Biochemist: The target is a siderophore-interacting protein from Chitinophaga costaii, with this sequence: MPRGKEIYKRNFACHMVIGDETSLGTALSIKAETEKHDRNFASIFELDDHEVLRELKLYGSHTTKNTAHKLTEQLDTLIKEGTIDPTATAFYITGNGATLQAVRQRLKQSGVANNQIVAQTYWIAGKKGL

The starting design is a helical minibinder of 86 residues: NKREELKKNLKKVRKDEKKFPKNVQKLIKRFDKEVKSKKFKKIPISLARAAVSLFQYLGEYAGDNKELEKAIKKVIDIIEDIIEKR

In silico complex, binder last:
Amino acid sequence: MPRGKEIYKRNFACHMVIGDETSLGTALSIKAETEKHDRNFASIFELDDHEVLRELKLYGSHTTKNTAHKLTEQLDTLIKEGTIDPTATAFYITGNGATLQAVRQRLKQSGVANNQIVAQTYWIAGKKGL
Amino acid sequence: NKREELKKNLKKVRKDEKKFPKNVQKLIKRFDKEVKSKKFKKIPISLARAAVSLFQYLGEYAGDNKELEKAIKKVIDIIEDIIEKR
């Protein structure tokens, strides 16, 4: 239930968006929130138009479309390098269902708890109270 | 006439563009140029999807401005229709 979201907001040092071009709004919202609260922001995007990322100043990792296995390989690399601490990170997974499933499985294999993973556009829904 | 309706609503959104982060303003301008070009129907799908995501994000900046909120929703609807038909 949405109540679990309170935990990841309060206590995680890093907030990571993993998605595609449909995730850009979510990523910008989360990045702005991390800046307000002096938290770290990270991202991996699966998209072909990398110019969009540069224009939005979303300088994280990226892969081309239809390369979900490369997306999980990049995630693994960031964890192994110590760039991302999986025990201190909230993960926001958006995009197509196949990508979501692959990333979720990989995070669970890496010991990431279910309450660290947001697999929906919950943030955007809360912001739609415009 | 989807193009003309899109132009109209983009103009309404851009009236308030100073409220938006500068990096988003640049991408809105890039998208606006594509809408006005003769190649409008051939806008890359990834750019159109990025635009939808960005306009959804811009809804956060509408506040109580109902006219801006309506224009943003109209832009999104039109772009999504364009994407679906391609």
């Amino acid at each position: 239930m949405p109540r679990g979201k309170e935990i990841y907001k309060r206590n995680f040092a890093c907030h990571m968006v993993i998605g595609d071009e449909t995730s850009l709004g979510t990523a910008l919202s989360i990045k702005a929130e991390t800046e307000k609260h002096d938290r770290n922001f990270a991202s991996i995007f699966e998209l072909d138009d990398h110019e969009v990322l540069r224009e939005l100043k979303l300088y994280g990792s990226h892969t081309t479309k239809n390369t979900a296995h490369k997306l999980t390989e990049q995630l693994d690399t960031l964890i192994k390098e110590g760039t991302i601490d999986p025990t201190a990170t909230a993960f926001y997974i958006t995009g197509n269902g196949a990508t979501l499933q692959a990333v979720r499985q990989r995070l669970k294999q890496s010991g990431v708890a279910n309450n660290q993973i947001v697999a929906q556009t919950y943030w955007i829904a809360g912001k739609k109270g415009l | 006439n989807k193009r003309e309706e899109l132009k109209k609503n983009l103009k309404k959104v851009r009236k308030d563009e100073k409220k938006f982060p500068k990096n988003v303003q640049k991408l809105i301008k890039r998208f606006d140029k594509e809408v006005k070009s003769k190649k409008f129907k051939k806008i890359p799908i990834s750019l159109a999807r990025a635009a939808v995501s960005l306009f959804q994000y811009l809804g956060e900046y509408a506040g109580d401005n109902k006219e801006l909120e309506k224009a943003i929703k109209k832009v999104i609807d039109i772009i999504e229709d364009i994407i679906e038909k391609r």

Where does it sit?

Structural biologist: Mainly against two helical stretches of the target, Glu21 to Ser29 and Val52 to Leu56, using its own helices 2 and 3. Every structure and outcome we discuss is computed, and none is measured. Each mutant is made from, and compared with, the best design so far, which we call the template.

Biochemist: Binder Ala50, in helix 3, rests against target Val52. Should A50S be avoided?

Structural biologist: Not necessarily; it's predicted to be neutral, and the template stays. Serine only grazes target Glu21 and Leu24, so its hydroxyl seems to find no useful partner.

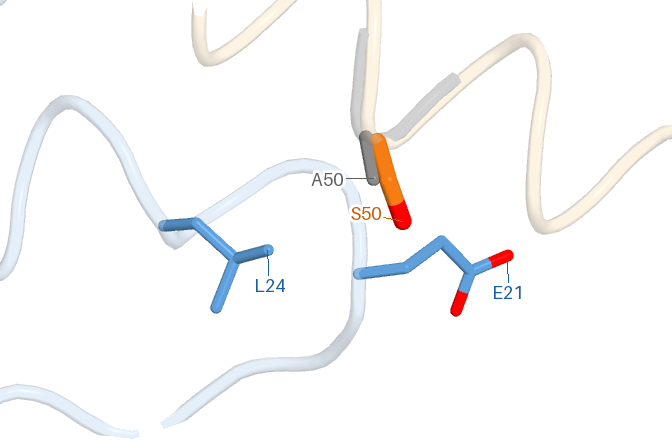
A50S near target Glu21 and Leu24, with the old binder laid onto the new pose, the old side chain gray, the new one orange and target residues blue. Dashes in these pictures mark polar contacts in a single prediction; the text counts only contacts that most of the models share.

Biochemist: In the same helix, Ser46 brushes target Glu21 and Asp49, while Tyr57 lies over target Gly25, Leu28 and Ser29. Does S46N/Y57H improve recognition?

Structural biologist: No; predicted recognition is unaffected, and neither substitution is kept. Asn46 settles against Glu21, while His57 covers the same patch as tyrosine and hydrogen-bonds to Ser29. One flat ring can apparently stand in for another.

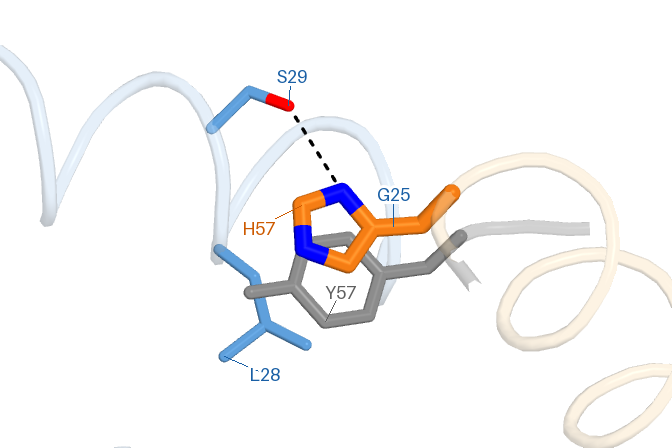
Y57H beside target Gly25, Leu28 and Ser29.

Biochemist: Also in helix 3, Ser53 touches target Thr22 and hydrogen-bonds to the backbone of Thr22, Leu24 and Gly25. Binder Glu60 hydrogen-bonds to target Ser29. Is binding preserved in S53L/E60Q?

Structural biologist: No, predicted binding is reduced, so the template stands. The mutant can't be placed reliably. Leucine may be too bulky to sit against the backbone, though E60Q could contribute.

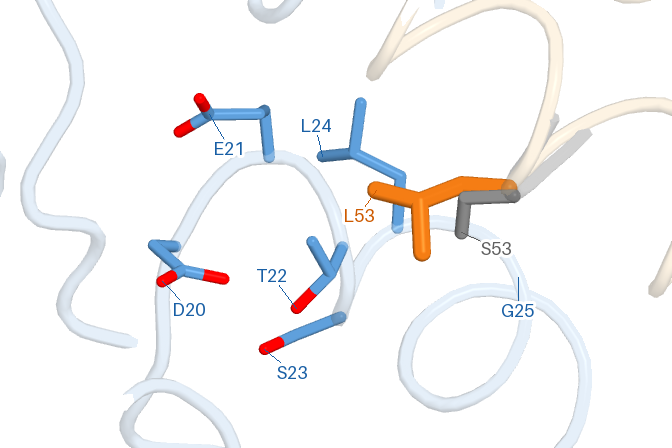
S53L laid onto the earlier design's pose, with target Asp20 through Gly25.

Biochemist: The binder's own Val52, in helix 3, and Glu80, in helix 4, make no lasting target contact. Tell me whether V52A/E80K gains or loses affinity.

Structural biologist: It gains predicted affinity and becomes the template. Ala52 lightly touches target Leu130, Lys80 skims Gly129 and Leu130, and binder Glu84 now meets target Lys128. The smaller side chain or the reversed charge may help this target loop approach, but I can't separate their effects.

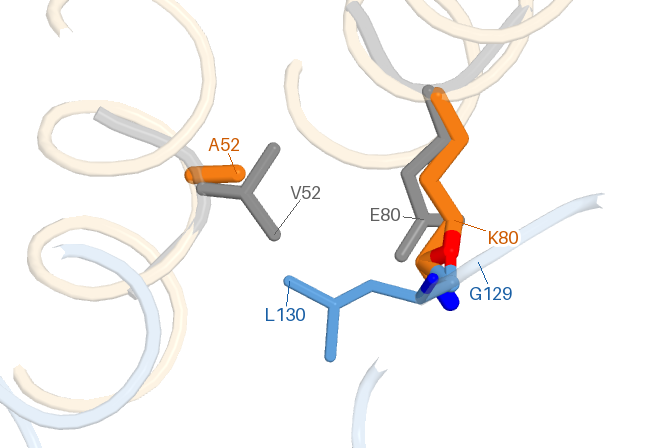
V52A/E80K near target Gly129 and Leu130, with the old binder laid onto the new pose.

Biochemist: So binder Lys80 skims that loop, while Ser53 still bonds to the target backbone. Should S53I/K80R be avoided?

Structural biologist: Yes, predicted binding drops sharply, and the pair is discarded. No dependable pose emerges. Arginine conserves the positive charge, so I suspect the bulky, branched isoleucine more.

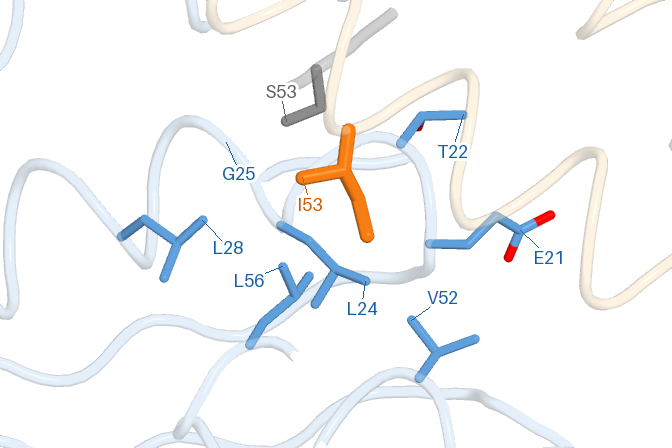
S53I with target residues including Thr22, Leu24 and Gly25.

Biochemist: In helix 3, Leu54 nestles against target Leu24 and Leu56, and Tyr57 covers target Gly25, Leu28 and Ser29. Does L54F/Y57G improve recognition?

Structural biologist: No, modelled recognition worsens, and we keep the template. The binding geometry becomes uncertain. Glycine removes the ring and tends to destabilize helices, while phenylalanine may fit poorly against the target leucines; either could be responsible.

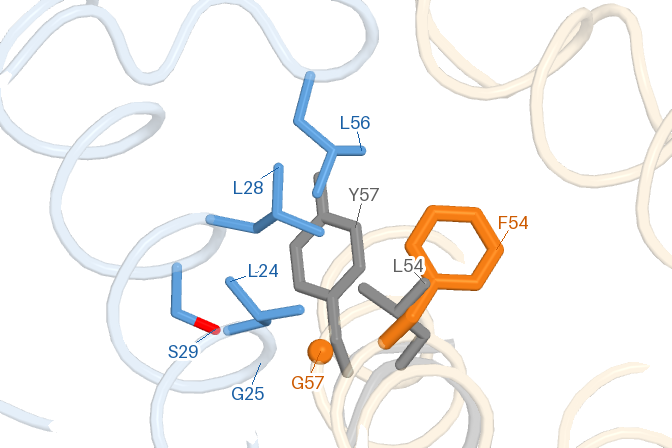
L54F/Y57G with target Leu24, Gly25, Leu28, Ser29 and Leu56.

Biochemist: Over in helix 2, Leu27 currently leans on target Val52. Is binding preserved in L27Q?

Structural biologist: Preserved and improved, by prediction, making this the new template. Gln27 hydrogen-bonds to target Glu55 and lies against Leu56, although binder Arg30 loses its salt bridge to target Asp49. Glutamine probably suits this mixed surface, offering an amide to the acid and methylene groups to the leucine.

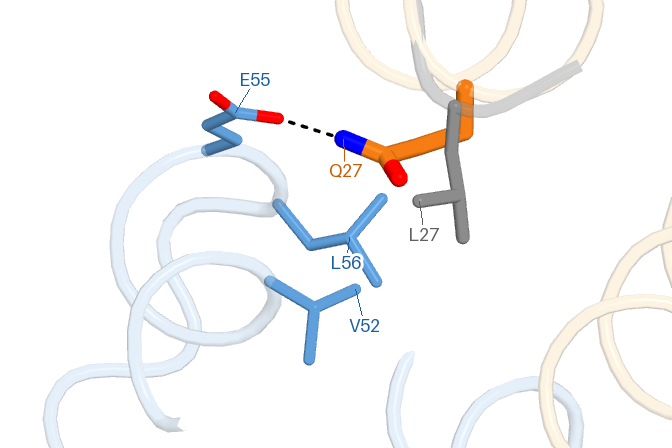
L27Q beside target Val52, Glu55 and Leu56.

Biochemist: Binder Ser53 retains its backbone bonds to target Thr22, Leu24 and Gly25. Tell me whether S53F alone gains or loses affinity.

Structural biologist: It loses a great deal of predicted affinity, so serine stays. There is no trustworthy pose, but here the loss belongs to position 53 alone. A phenyl ring can't replace those hydrogen bonds and probably has no room so close to the backbone.

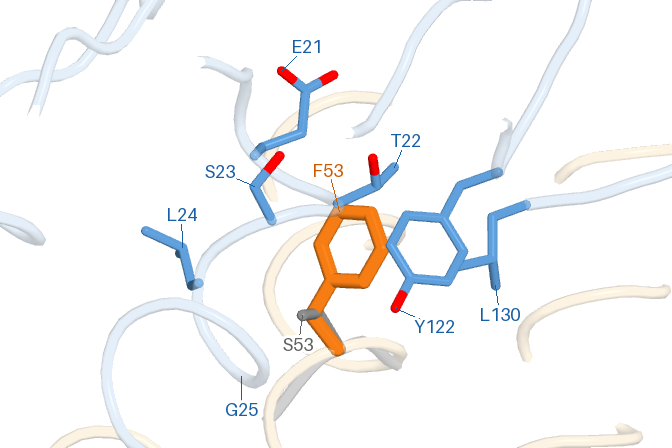
S53F laid onto the earlier design's pose, with target Glu21 through Gly25, Tyr122 and Leu130.

Biochemist: Leu47, in helix 3, has no consistent contact with the target. Should L47R be avoided?

Structural biologist: No, it boosts predicted binding and joins the template. Arg47 makes no consistent contact either, so the contacts don't explain the gain. Longer-range attraction to this acidic part of the target is one possibility.

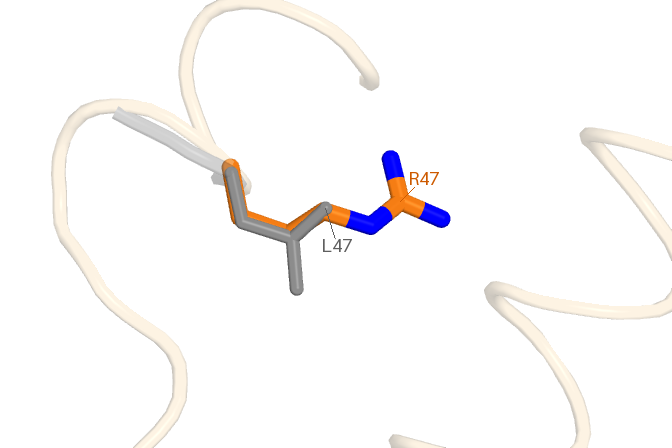
L47R, with no target residue close enough to be drawn.

Biochemist: Further along that helix, Gln56 just reaches target Met1, Tyr122 and Leu130. Does Q56E improve recognition?

Structural biologist: No; computed recognition is unaffected, and glutamine remains. Glutamate gives up those glancing contacts, which suggests they contribute little.

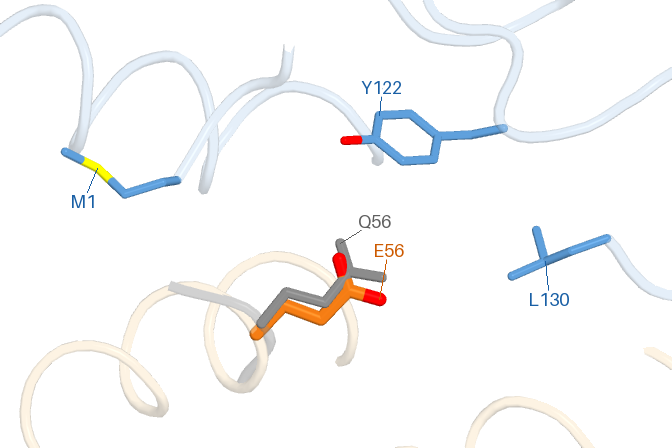
Q56E with target Met1, Tyr122 and Leu130.

Biochemist: In the present template, binder Leu54 sits against target Leu56. Is binding preserved in L54M?

Structural biologist: No, it's predicted to be reduced, so we retain leucine. Methionine still meets Leu56, and contacts alone don't account for the loss. Perhaps branched leucine fits more snugly, or the flexible methionine costs more to hold still.

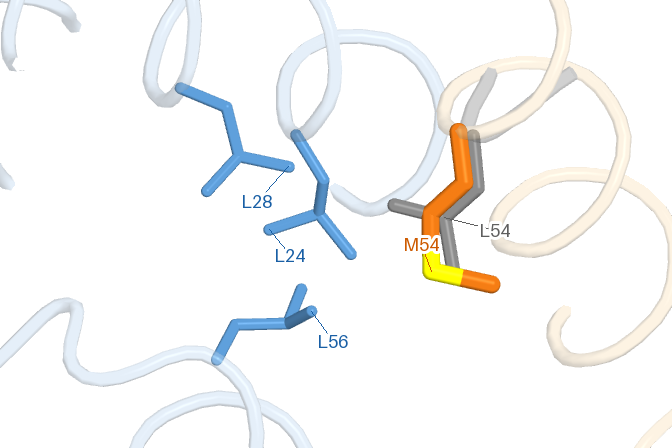
L54M with target Leu24, Leu28 and Leu56.

Biochemist: Gly59 in helix 3 has no regular target partner, while its neighbour Glu60 hydrogen-bonds to target Ser29. Does G59L/E60K gain or lose affinity?

Structural biologist: It loses predicted affinity and is set aside. Leu59 finds no partner, Lys60 only brushes Ser29, and the binder shifts. Its Ser46 lets go of target Asp48, and its Ala50 leaves target Glu21. Binder Arg30 and Arg49 gain salt bridges to target Asp49 and Glu21 respectively, apparently without compensating. Either added bulk or the lost hydrogen bond could drive the shift.

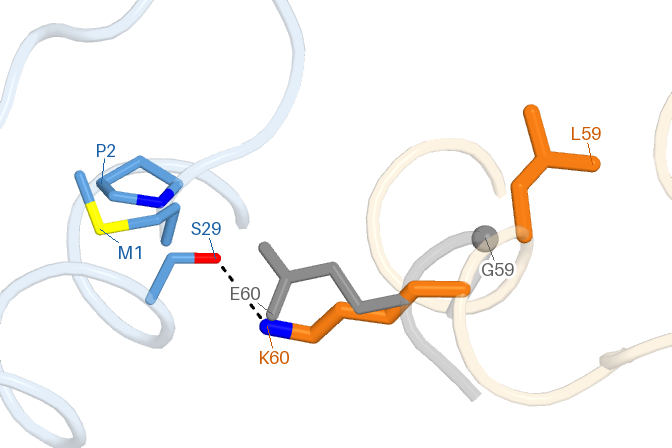
G59L/E60K with target Met1, Pro2 and Ser29.

Biochemist: Binder Tyr57 still spans target Gly25, Leu28 and Ser29. Should Y57F be avoided?

Structural biologist: Not necessarily; it's neutral in the predictions, and the template keeps tyrosine. Phenylalanine covers the same residues, so the hydroxyl looks dispensable. As with histidine, a ring can probably lie close to the target helix because Gly25 has no side chain in the way.

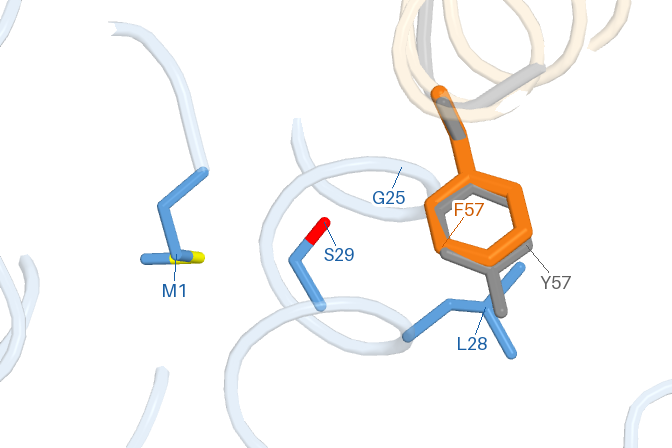
Y57F with target Met1, Gly25, Leu28 and Ser29.

Biochemist: Binder Ser53 bonds to the target backbone around Thr22, and next to it Leu54 touches target Leu56. Does S53T/L54W improve recognition?

Structural biologist: No, predicted recognition worsens greatly, and the template holds. No convincing placement emerges. Threonine keeps a hydroxyl but adds a methyl group, and tryptophan is much larger than leucine, so crowding at either position could be the cause.

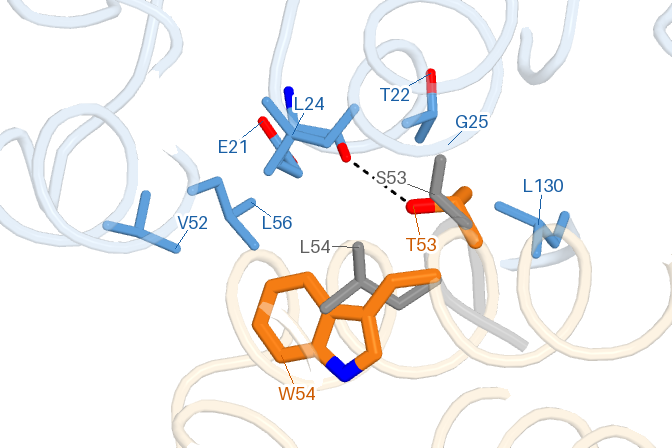
S53T/L54W with target residues including Thr22, Leu24, Gly25 and Leu56.

Biochemist: Lys7 in helix 1 doesn't engage the target, but Glu84 in helix 4 rests on target Lys128 and forms a salt bridge with it. Is binding preserved in K7I/E84A?

Structural biologist: Yes, predicted binding is essentially preserved, and the template is unchanged. Ile7 stays out of contact, and Ala84 touches Lys128 without the charge pairing. That salt bridge seems to be worth little, as is common where water competes for the charges.

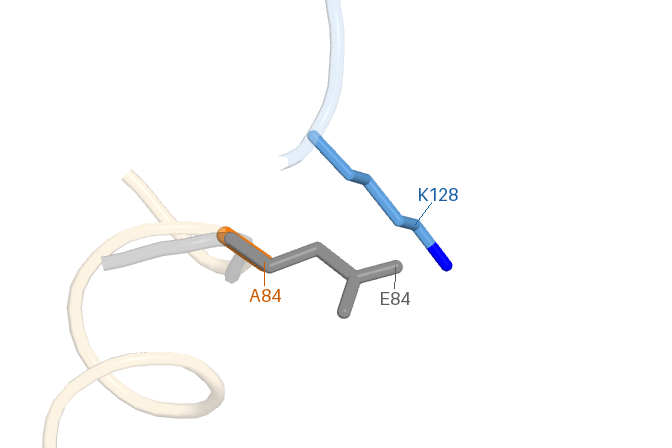
E84A beside target Lys128.

Biochemist: Neither Leu58 nor Gly59, in helix 3, keeps in contact with the target. Tell me whether L58K/G59S gains or loses affinity.

Structural biologist: It loses predicted affinity heavily and is dropped. Neither new residue engages the target. Binder Arg49 meets target Glu21, but binder Ser46 and Ala50 lose target Asp48 and Glu21 respectively. The effect looks indirect: a charge at 58 or a side chain at 59 may disturb the binder's own packing.

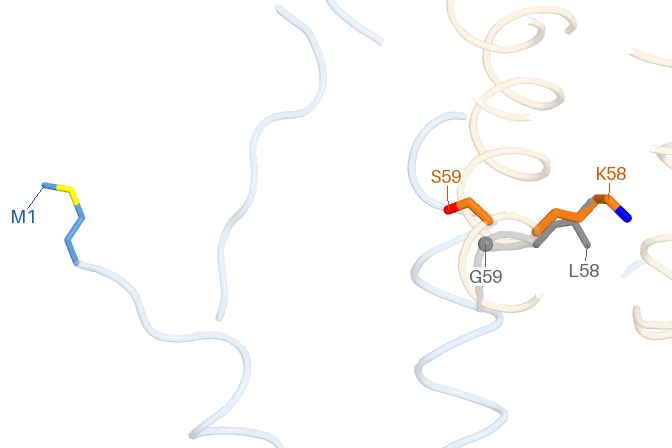
L58K/G59S with target Met1.

Biochemist: Lys2 in helix 1 and Tyr61 in helix 3 also lack regular target partners. Should K2L/Y61F be avoided?

Structural biologist: No, it boosts computed binding, and both substitutions enter the template. Leu2 and Phe61 make no lasting target contact, so the interface offers no explanation. They might stabilize the binder's fold, but I can't credit either one alone.

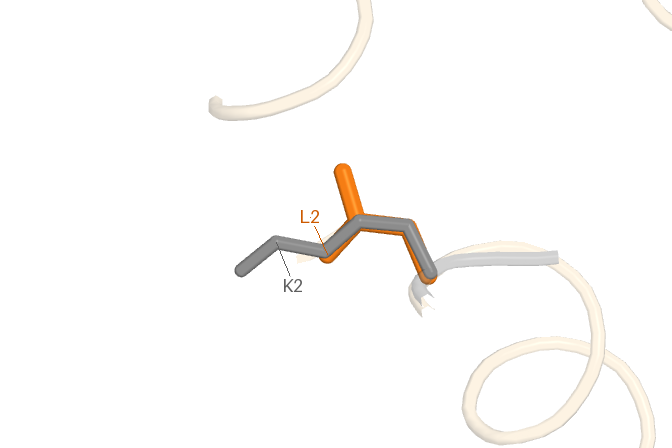
K2L, with no target residue near enough to be drawn.

Biochemist: Binder Ser53 still bonds to the backbone of target Thr22, Leu24 and Gly25, and Glu60 to target Ser29. Does S53N/E60Q improve recognition?

Structural biologist: No, modelled recognition is far worse, so neither is kept. Asn53 retains those backbone bonds, but Gln60 only grazes Ser29, and binder Arg49 and Ile83 lose their hold on target Leu130. The larger asparagine may unsettle the surrounding fit, although the lost bond at 60 could also matter.

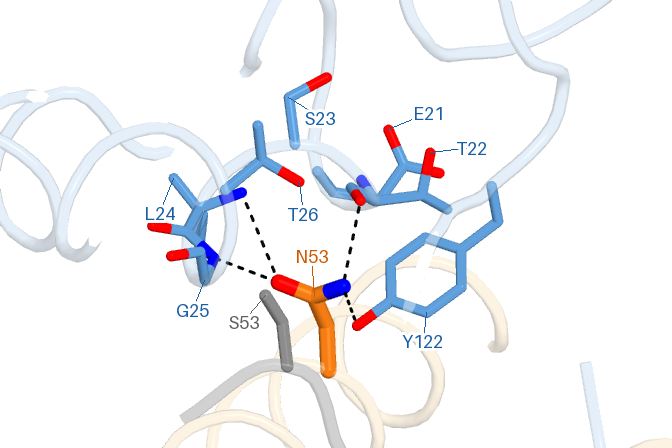
S53N with target Glu21 through Thr26 and Tyr122.

Biochemist: Binder Ala50 now rests against target Glu21. Is binding preserved in A50I?

Structural biologist: Yes, it's predicted to be essentially preserved, and alanine stays. Isoleucine reaches target Leu24 and Val52 as well as Glu21, while binder Arg30 loses its salt bridge to target Glu55. The gain and loss may cancel.

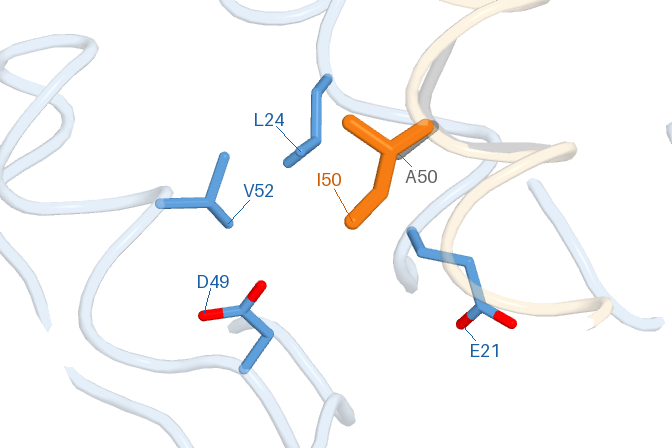
A50I with target Glu21, Leu24, Asp49 and Val52.

Biochemist: Which design is best overall?

Structural biologist: The template carrying K2L/L27Q/L47R/V52A/Y61F/E80K, which has a confidently modelled interface and is predicted to bind far better than the start: NLREELKKNLKKVRKDEKKFPKNVQKQIKRFDKEVKSKKFKKIPISRARAAASLFQYLGEFAGDNKELEKAIKKVIDIIKDIIEKR

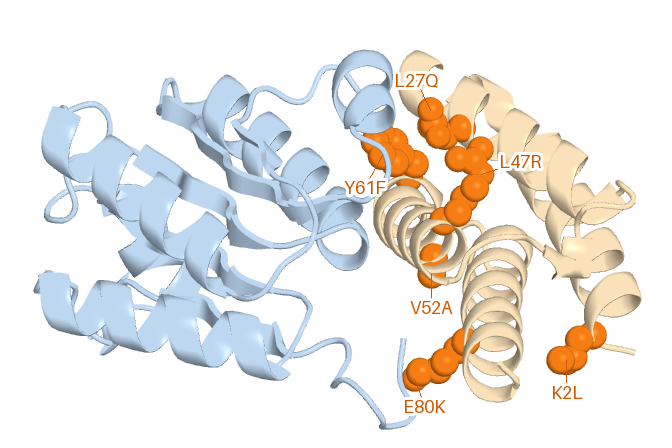
The whole final complex, with the target pale blue, the binder pale orange and side chains that differ from the start as orange spheres.

Biochemist: What does this target want from a binder?

Structural biologist: Above all, the predictions favor a small serine at binder position 53, bonded to the backbone of target Thr22, Leu24 and Gly25. Around it they favor Leu54 against target Leu56, a flat ring at 57 over target Gly25, Leu28 and Ser29, and Gln27 offering its amide to target Glu55. Glu60, bonded to target Ser29, looks worth keeping, though it never changes alone. Binder Asn23, Arg30 and Ser46 add polar contacts, while Arg49, Ile83 and Glu84 meet the target loop bearing Lys128 and Leu130. Arg47 is favored too, as are Ala52 with Lys80 and Leu2 with Phe61, despite little or no direct contact.

Binder positions 46, 50, 56 and 84 appear tolerant of the substitutions tried. The predictions argue against anything larger than serine at 53 and against methionine at 54. On the weaker evidence of paired substitutions, they also disfavor aromatic rings at 54, glycine at 57, and replacing Leu58 or Gly59.